The binder covers a largely hydrophobic helix face and a neighboring strand on the target, a DUF1257 domain-containing protein from Thermodesulfobacteriota. Every structure and outcome here is a prediction, and none rests on a binding measurement.

Target sequence: MSHVSHIQLKIYDLSAIKRACSRMGFRFMENQKTYIWYGKLVEPEKYPLPPGITEEELGHCDHAIQIPNARYEIGIIKRNGSYMLLCDFWDSKLKRAIGENGGLLKQAYGVEVIKEAVRKKRYSYNEKQVNSGIELTITL

Starting nanobody (VHH) sequence: QLQLVESGGGLVQAGGSMRLSCAASGTIDDYIMGWHRQAPGKQRELVAKIGNGATYYDDSVKGRFTISRDNTKNTVYLQMNSLKVEDTAVYYCAADDTRDLSLTYWGQGTQVTVSS

Structure prediction before any mutation:
């Protein structure tokens, strides 16, 4: 049965999801306004629409992720200052690439956010020492 | 504003183990939680961080320390094994807001002393 599902992940940082895509061998398609899915609702009482998404909005997005050898794509949709991810898990190659419920993509995104948090802390420390008159080489 | 309270520090022999806890005043779901430490006369250094689905460890503690979180209890833990004298420090809990990574909240710290 085909249906579009919400990956339980809020994205605040597009640069982090871009880096996650690169690490997983996926293509981030900036400003791609549609994503490929089955194209029809099947058993909508059993498989409800994603939260805050109407039937007419399915297959529409702000950006997309393309996965090598997968038929379907992942839609990235802007909502209330963050991004949500939608895809049709009926594509077994997509499901294998991102894991059950998108767990592998969630992990990759989480790693890139942690890397940025670590980087910002080290950079902030070096700037304070320079502002106090201590000369340091900034290393990221 | 998230408030953080560390506990579980104290005196331990080298080779021993200790578990630190950090209780948050609210939900930690949107935070990267972490531990830092500051030894006497040294600058504060990162020990470990945990997000949702990912962890980071400083090389000096990798394989000996384990960070974990329980979002239902708004609590973060640091399990410290095979402790060394050089692990002696004040340990601080930290929370980085994933909505704005420039915002970090700190606990008051808990002393860990490792005797030889």
């Amino acid at each position: 049965m085909s249906h579009v599902s919400h990956i339980q992940l809020k994205i605040y940082d597009l640069s982090a999801i871009k880096r996650a895509c690169s690490r997983m061998g996926f293509r981030f398609m900036e400003n791609q306004k549609t994503y490929i899915w089955y194209g029809k609702l099947v058993e909508p009482e059993k498989y409800p629409l994603p939260p805050g998404i109407t039937e007419e909005e399915l297959g529409h997005c702000d950006h997309a992720i393309q996965i090598p050898n997968a038929r379907y794509e992942i839609g990235i949709i802007k909502r209330n200052g963050s991004y949500m991810l939608l895809c049709d898990f009926w594509d077994s190659k997509l499901k294998r690439a991102i894991g059950e419920n998108g767990g592998l993509l969630k992990q990759a995104y989480g790693v890139e956010v942690i890397k940025e948090a670590v980087r910002k802390k080290r950079y902030s420390y070096n700037e304070k020492q320079v502002n106090s008159g201590i000369e340091l080489t900034i290393t990221l | 504003q998230l408030q953080l309270v560390e506990s579980g520090g104290g005196l331990v022999q080298a080779g021993g183990s200790m578990r630190l806890s950090c209780a948050a005043s609210g939900t930690i779901d949107d935070y990267i939680m972490g531990w830092h430490r500051q030894a006497p006369g040294k600058q504060r250094e990162l020990v470990a961080k945990i997000g949702n689905g990912a962890t980071y460890y400083d090389d000096s503690v990798k394989g000996r320390f384990t960070i974990s979180r329980d979002n239902t209890k708004n609590t973060v833990y640091l399990q410290m094994n095979s402790l060394k004298v050089e692990d002696t420090a004040v340990y601080y809990c930290a929370a980085d807001d994933t909505r704005d990574l420039s915002l970090t909240y700190w606990g008051q710290g808990t002393q860990v002393t490792v005797s030889s």

Numbering is sequential along each chain, with no antibody scheme applied. At the start, binder Ile32 in CDR1 rests on target Val113 and Ile114. In CDR2, Ala54 meets target Gly110 and Val111, while Tyr56 touches target Ile114 and Val118 and hydrogen-bonds to Arg122. In CDR3, Arg99 lies against target Tyr12. Each variant is built on, and compared with, the best design so far, called the incumbent.

## Variant 1: G53D

G53D, in CDR2, is computed to be favorable and becomes the incumbent. Glycine only grazes target Gln107, whereas aspartate lies against target Lys106, where opposite charges may help. Binder Asp30 also gains packing and a hydrogen bond with target Tyr12, and binder Tyr56 leaves target Val118, so the benefit need not be local.

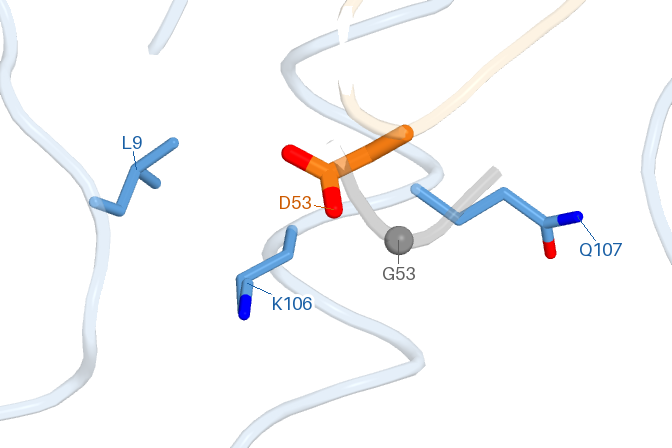
G53D near target Leu9, Lys106 and Gln107, with the old side chain gray, the new one orange and target residues blue. Dashes in these pictures mark polar contacts in a single prediction; the description keeps to bonds found in a majority of the models.

## Variant 2: R99P

With R99P in CDR3, the modelled interaction gets much weaker. Arginine rests on target Tyr12, but the proline variant cannot be placed reliably. Losing the long side chain or restricting the backbone may unsettle the loop in this sequence background. Arg99 stays.

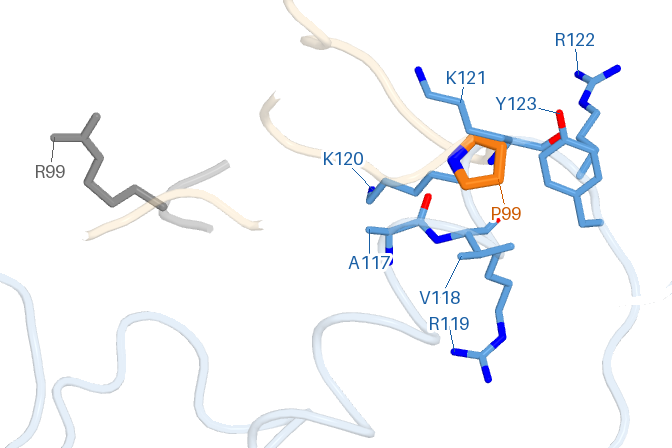
R99P overlaid on the earlier pose, with target residues Ala117 through Tyr123.

## Variant 3: G51F

The CDR2 substitution G51F is computed to be about neutral and is not kept. Glycine scarcely reaches target Ile114, while phenylalanine covers target Tyr109, Gly110, Val113 and Ile114. Binder Asp53 loses its contact with target Lys106, which may cancel the added hydrophobic packing.

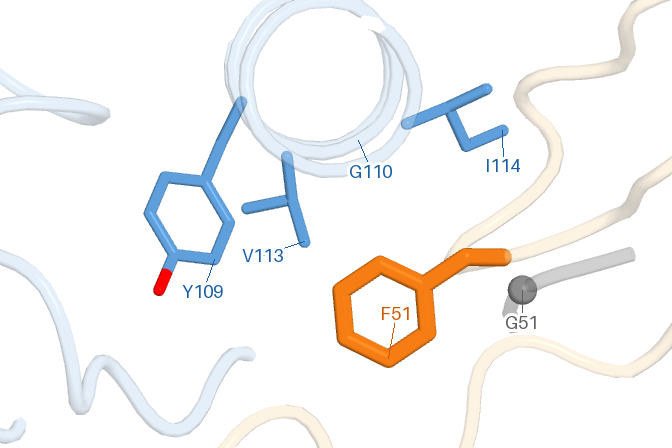
G51F with target Tyr109, Gly110, Val113 and Ile114.

## Variant 4: R99H

R99H weakens the modelled interaction, and the incumbent stands. Histidine preserves arginine's packing against target Tyr12 and adds a hydrogen bond to it, so the contacts do not explain the decline.

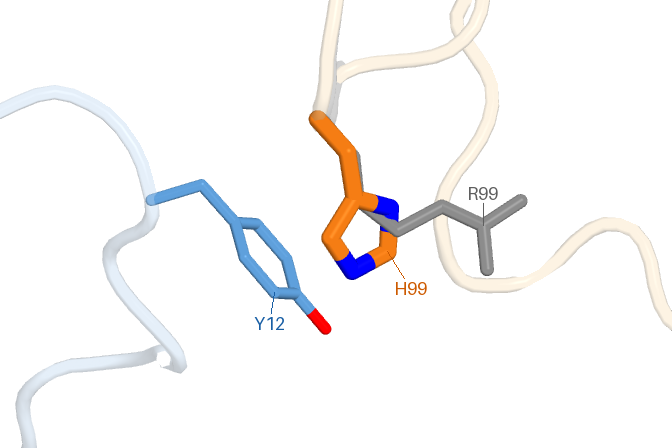
R99H beside target Tyr12.

## Variant 5: A54I

A54I, in CDR2, is computed to be strongly unfavorable and is dropped. Isoleucine keeps alanine's contacts with target Gly110 and Val111 and adds Ile114. Binder Lys49 gains target Ala117, but binder Asp53 parts from target Lys106. A glycine in a helix allows a partner to approach closely, and the extra bulk may prevent that.

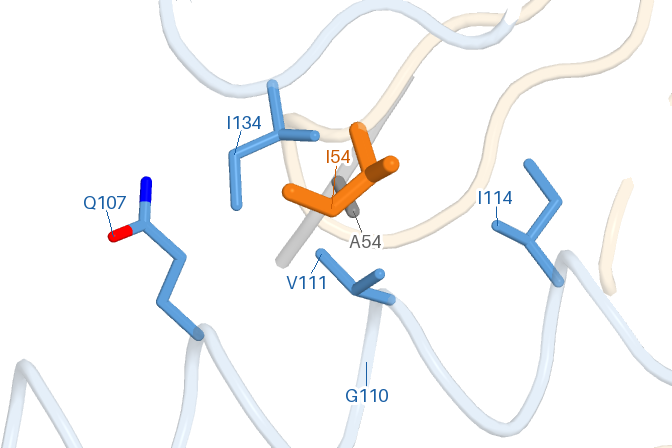
A54I with target Gln107, Gly110, Val111, Ile114 and Ile134.

## Variant 6: G51A+A54L+Y56F

Combining G51A+A54L+Y56F in CDR2 makes the modelled interaction far weaker, and none is retained. In the incumbent, Gly51 and Ala54 face the target helix, while Tyr56 now lies along target Leu136, Thr137 and Ile138, hydrogen-bonding to the Ile138 backbone. The variant has no dependable binding geometry. Crowding at position 54 would fit variant 5, but the three effects cannot be separated.

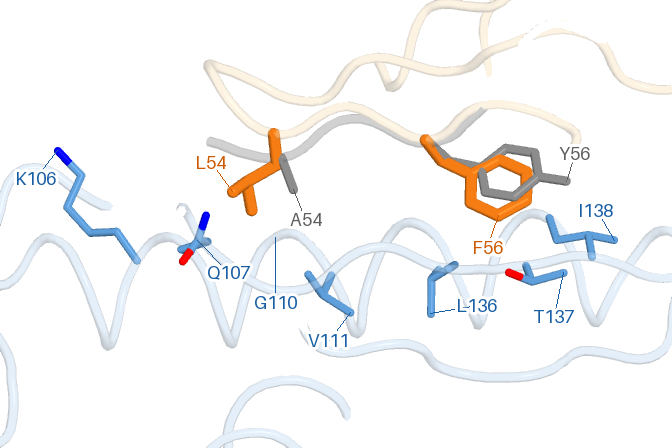
A54L+Y56F overlaid on the earlier pose, with target Gly110, Val111 and Leu136 through Ile138.

## Variant 7: Y56L

With Y56L the modelled interaction gets stronger, and the incumbent becomes G53D+Y56L. Tyrosine's strand contacts and hydrogen bond give way to leucine packing against target Ile114. A compact aliphatic side chain may fit better between helix and strand, though the contacts alone do not establish why.

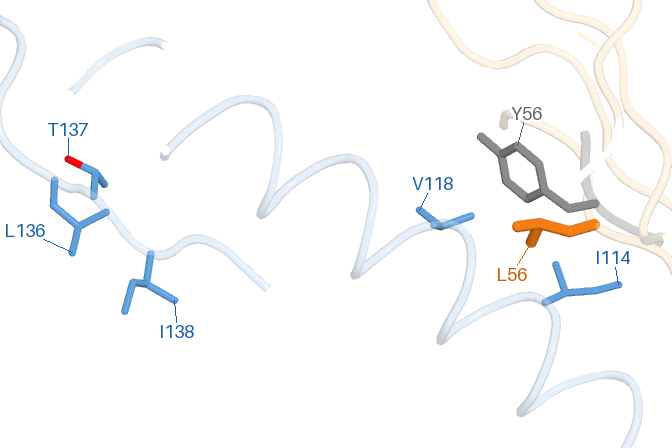
Y56L with target Ile114, Val118 and Leu136 through Ile138.

## Variant 8: A54V

A54V is computed to be highly unfavorable, so alanine stays. Valine adds target Ile114 to the existing Gly110 and Val111 contacts, but the binder shifts and its Asp53 loses target Lys106. Even a small branched side chain appears to push the loop out of place.

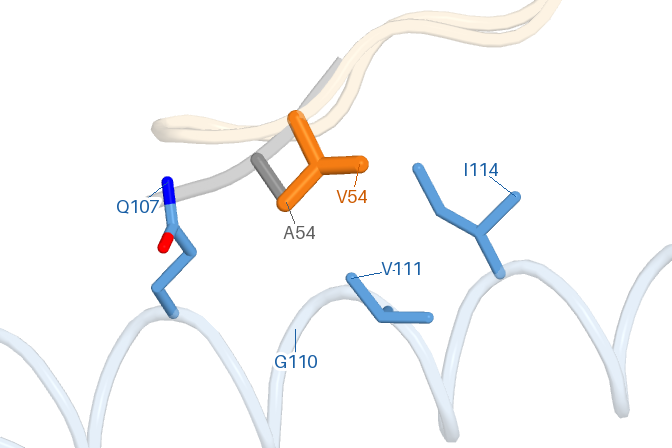
A54V with target Gln107, Gly110, Val111 and Ile114.

## Variant 9: A54F

A54F greatly weakens the modelled interaction and is set aside. Alanine sits against target Gly110 and Val111, whereas phenylalanine leaves the binder's placement uncertain. The ring probably has no room there.

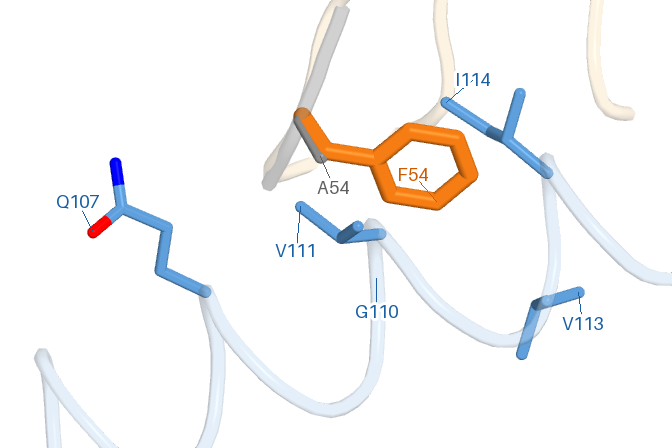
A54F overlaid on the earlier pose, with target Gln107, Gly110, Val111 and Ile114.

## Variant 10: G51F+D53G+R99P

G51F+D53G+R99P is computed to be favorable. Position 53 returns to glycine, so the new incumbent is G51F+Y56L+R99P relative to the start.

Phe51 spreads over target Tyr109, Gly110, Val113 and Ile114, a surface that glycine hardly reaches. Position 53 gives up target Lys106, but the backbones of binder Gly53 and Asn52 now hydrogen-bond to target Gln107. Pro99 takes over the packing against target Tyr12, and binder Thr98 gains target Val113. Binder Lys49 and Asp96 lose target Ile114 and Ala117, respectively.

On the earlier Tyr56 background, G51F alone is neutral and R99P alone strongly unfavorable in the predictions, so context matters. Flexible Gly53 may let the loop seat the ring while forming backbone bonds, but no single substitution can be credited.

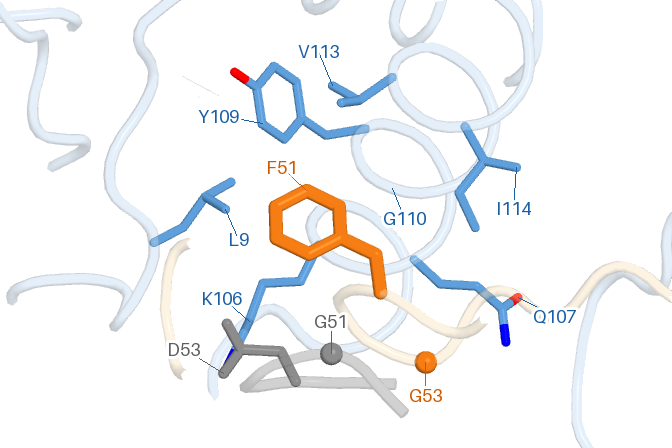
G51F+D53G with target Lys106, Gln107, Tyr109, Gly110, Val113 and Ile114.

## Variant 11: F51E+N52Q+L56N

For F51E+N52Q+L56N the modelled interaction is much weaker, and the incumbent holds. The substitutions affect Phe51 on the target helix, Asn52 with its backbone bond to target Gln107, and Leu56, now against target Ile114, Leu136 and Ile138. No reliable complex emerges. Burying charged or polar groups on this hydrophobic surface is a plausible cost, although no substitution is isolated.

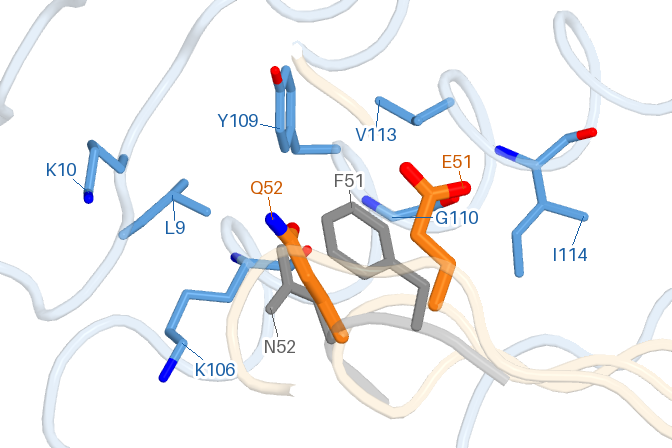
F51E+N52Q overlaid on the earlier pose, with target Lys106, Tyr109, Gly110, Val113 and Ile114.

## Variant 12: L56F+T98I+P99K

L56F+T98I+P99K is computed to be unfavorable and is not carried forward. Phe56 keeps target Ile114 but trades Leu136 and Ile138 for Val118. In CDR3, position 98 moves from target Val113 to Tyr12, which binder Lys99 touches as proline does. Binder Gln43 gains a hydrogen bond to target Tyr125, and binder Lys49 regains target Ile114. The lost packing may outweigh these additions, but the cause is unresolved.

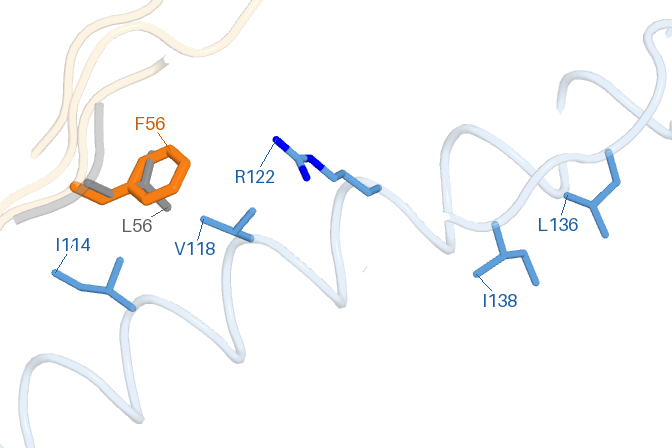
L56F with target Ile114, Val118, Arg122, Leu136 and Ile138.

## Variant 13: A54T

The modelled interaction gets far weaker with A54T, which is discarded. Threonine hydrogen-bonds to the backbone of target Gln107 and Val111 and touches Val111, Ile114 and Leu136. However, alanine's contact with target Gly110 disappears, as do the backbone bonds from binder Asn52 and Gly53 to target Gln107. The new contacts seem to come at the expense of the loop's close fit.

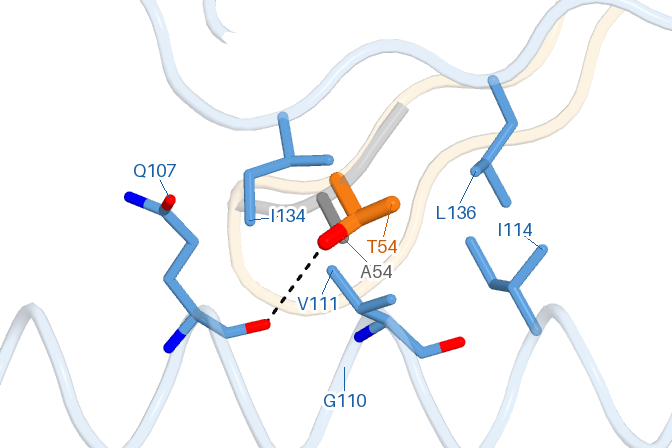
A54T with target Gln107, Gly110, Val111, Ile114 and Leu136.

## Variant 14: I32V

I32V, in CDR1, leaves the modelled interaction essentially unchanged, and Ile32 stays. The shorter valine only brushes target Val113 and Ile114. Binder Asn52 loses its bond to target Gln107, and binder Leu101 replaces Thr98 on target Val113. New contacts from binder Gln43 to target Tyr125 and from binder Lys49 to target Ile114 may compensate.

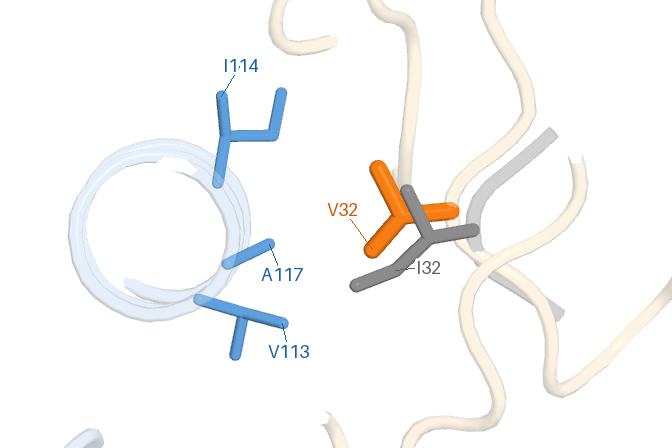
I32V with target Val113, Ile114 and Ala117.

## Variant 15: N52P

N52P, in CDR2, is computed to be very unfavorable and is rejected. Asn52 makes a backbone-to-backbone hydrogen bond with target Gln107, while the proline variant finds no trustworthy placement. Proline lacks an amide hydrogen and restricts backbone angles, either of which could disrupt this turn.

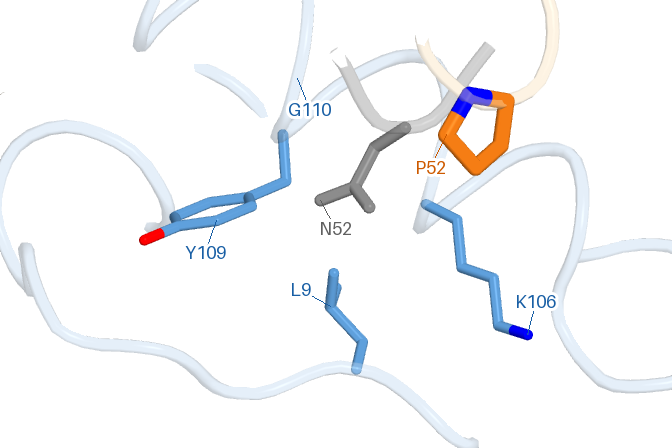
N52P overlaid on the earlier pose, with target Leu9, Lys106, Tyr109 and Gly110.

## Variant 16: D58S

D58S, at the end of CDR2, makes no clear difference to the modelled interaction and is not adopted. Aspartate only skims target Ile138 and Leu140, and serine makes no persistent contact. Although binder Asn52 loses its bond to target Gln107, position 58 itself appears peripheral.

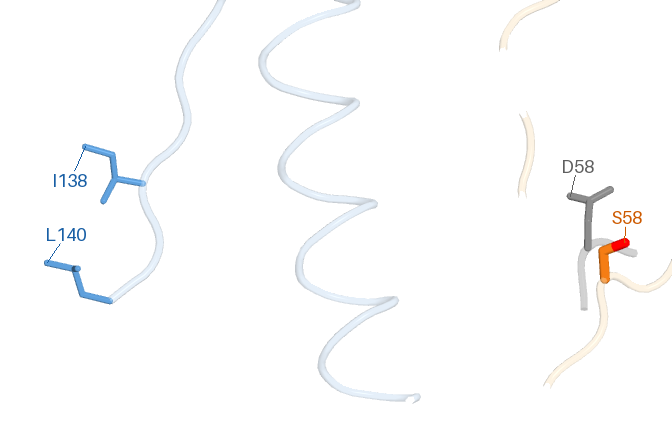
D58S with target Ile138 and Leu140.

## Variant 17: I32L

With I32L the modelled interaction gets weaker, so isoleucine remains. Both isomers contact target Val113 and Ile114. Binder Thr55 and Asp100 gain backbone hydrogen bonds to target Ile134 and Lys120, respectively. Binder Leu101 replaces Thr98 on target Val113, and binder Lys49 loses target Val118. The different branching may disturb neighboring packing, but these mixed changes give no clear explanation.

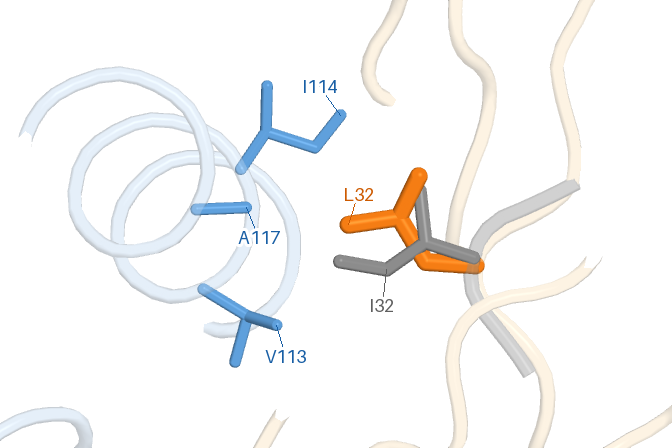
I32L with target Val113, Ile114 and Ala117.

## Variant 18: A54W

A54W is computed to be strongly unfavorable, leaving the incumbent in place. With tryptophan where alanine meets target Gly110 and Val111, the binder cannot be positioned with confidence. Crowding is again the likely reason.

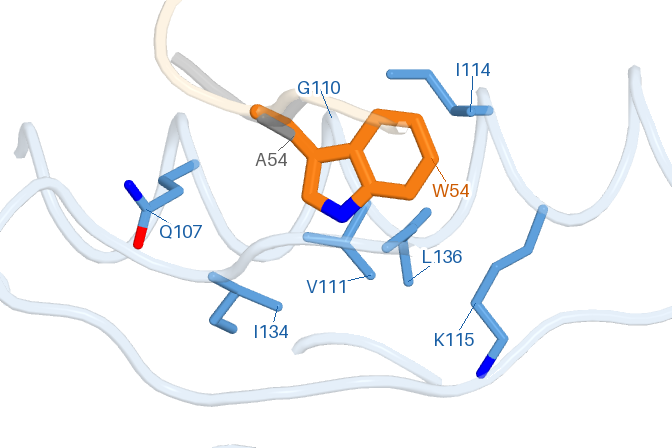
A54W overlaid on the earlier pose, with target Gly110, Val111, Ile114, Ile134 and Leu136.

## The resulting design

The best design overall is variant 10, which differs from the start by G51F+Y56L+R99P. Its modelled interaction is far stronger than the starting design's, and its interface is predicted with confidence.

Final sequence: QLQLVESGGGLVQAGGSMRLSCAASGTIDDYIMGWHRQAPGKQRELVAKIFNGATLYDDSVKGRFTISRDNTKNTVYLQMNSLKVEDTAVYYCAADDTPDLSLTYWGQGTQVTVSS

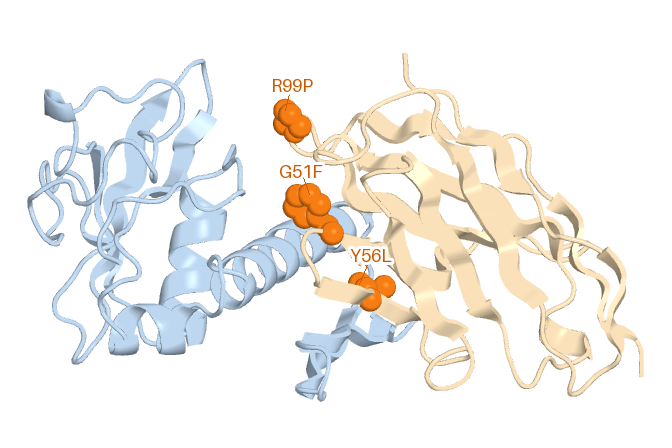
The whole final complex, with the target pale blue, the binder pale orange and side chains that differ from the start as orange spheres.

## What the target wants from a binder

The predictions favor a CDR2 that lies close against both helix and strand. Binder Phe51 supplies an aromatic ring over target Tyr109, Gly110, Val113 and Ile114. Binder Leu56 offers a medium aliphatic side chain between target Ile114, Leu136 and Ile138. The clearest preference is for small Ala54 opposite target Gly110 and Val111, since every larger residue tried there is computed to be strongly unfavorable.

Backbone hydrogen bonds frame this core: binder Asn52 and Gly53 engage target Gln107, while binder Thr55 and Tyr57 pair with the target strand at Leu136 and Ile138. In CDR1, the predictions prefer beta-branched isoleucine or valine to leucine at position 32, and Asp30 forms a salt bridge with target Lys10 and a hydrogen bond with Tyr12. In CDR3, Thr98 and Leu101 cover more of the helix. Binder Pro99 rests on target Tyr12, but it is favored only in the company of binder Phe51, Gly53 and Leu56.

The predictions argue against bulk at binder position 54, proline at 52 and, less certainly, polar replacements at 51 and 56. They favor preserving the loop's close fit over adding contacts that disturb it.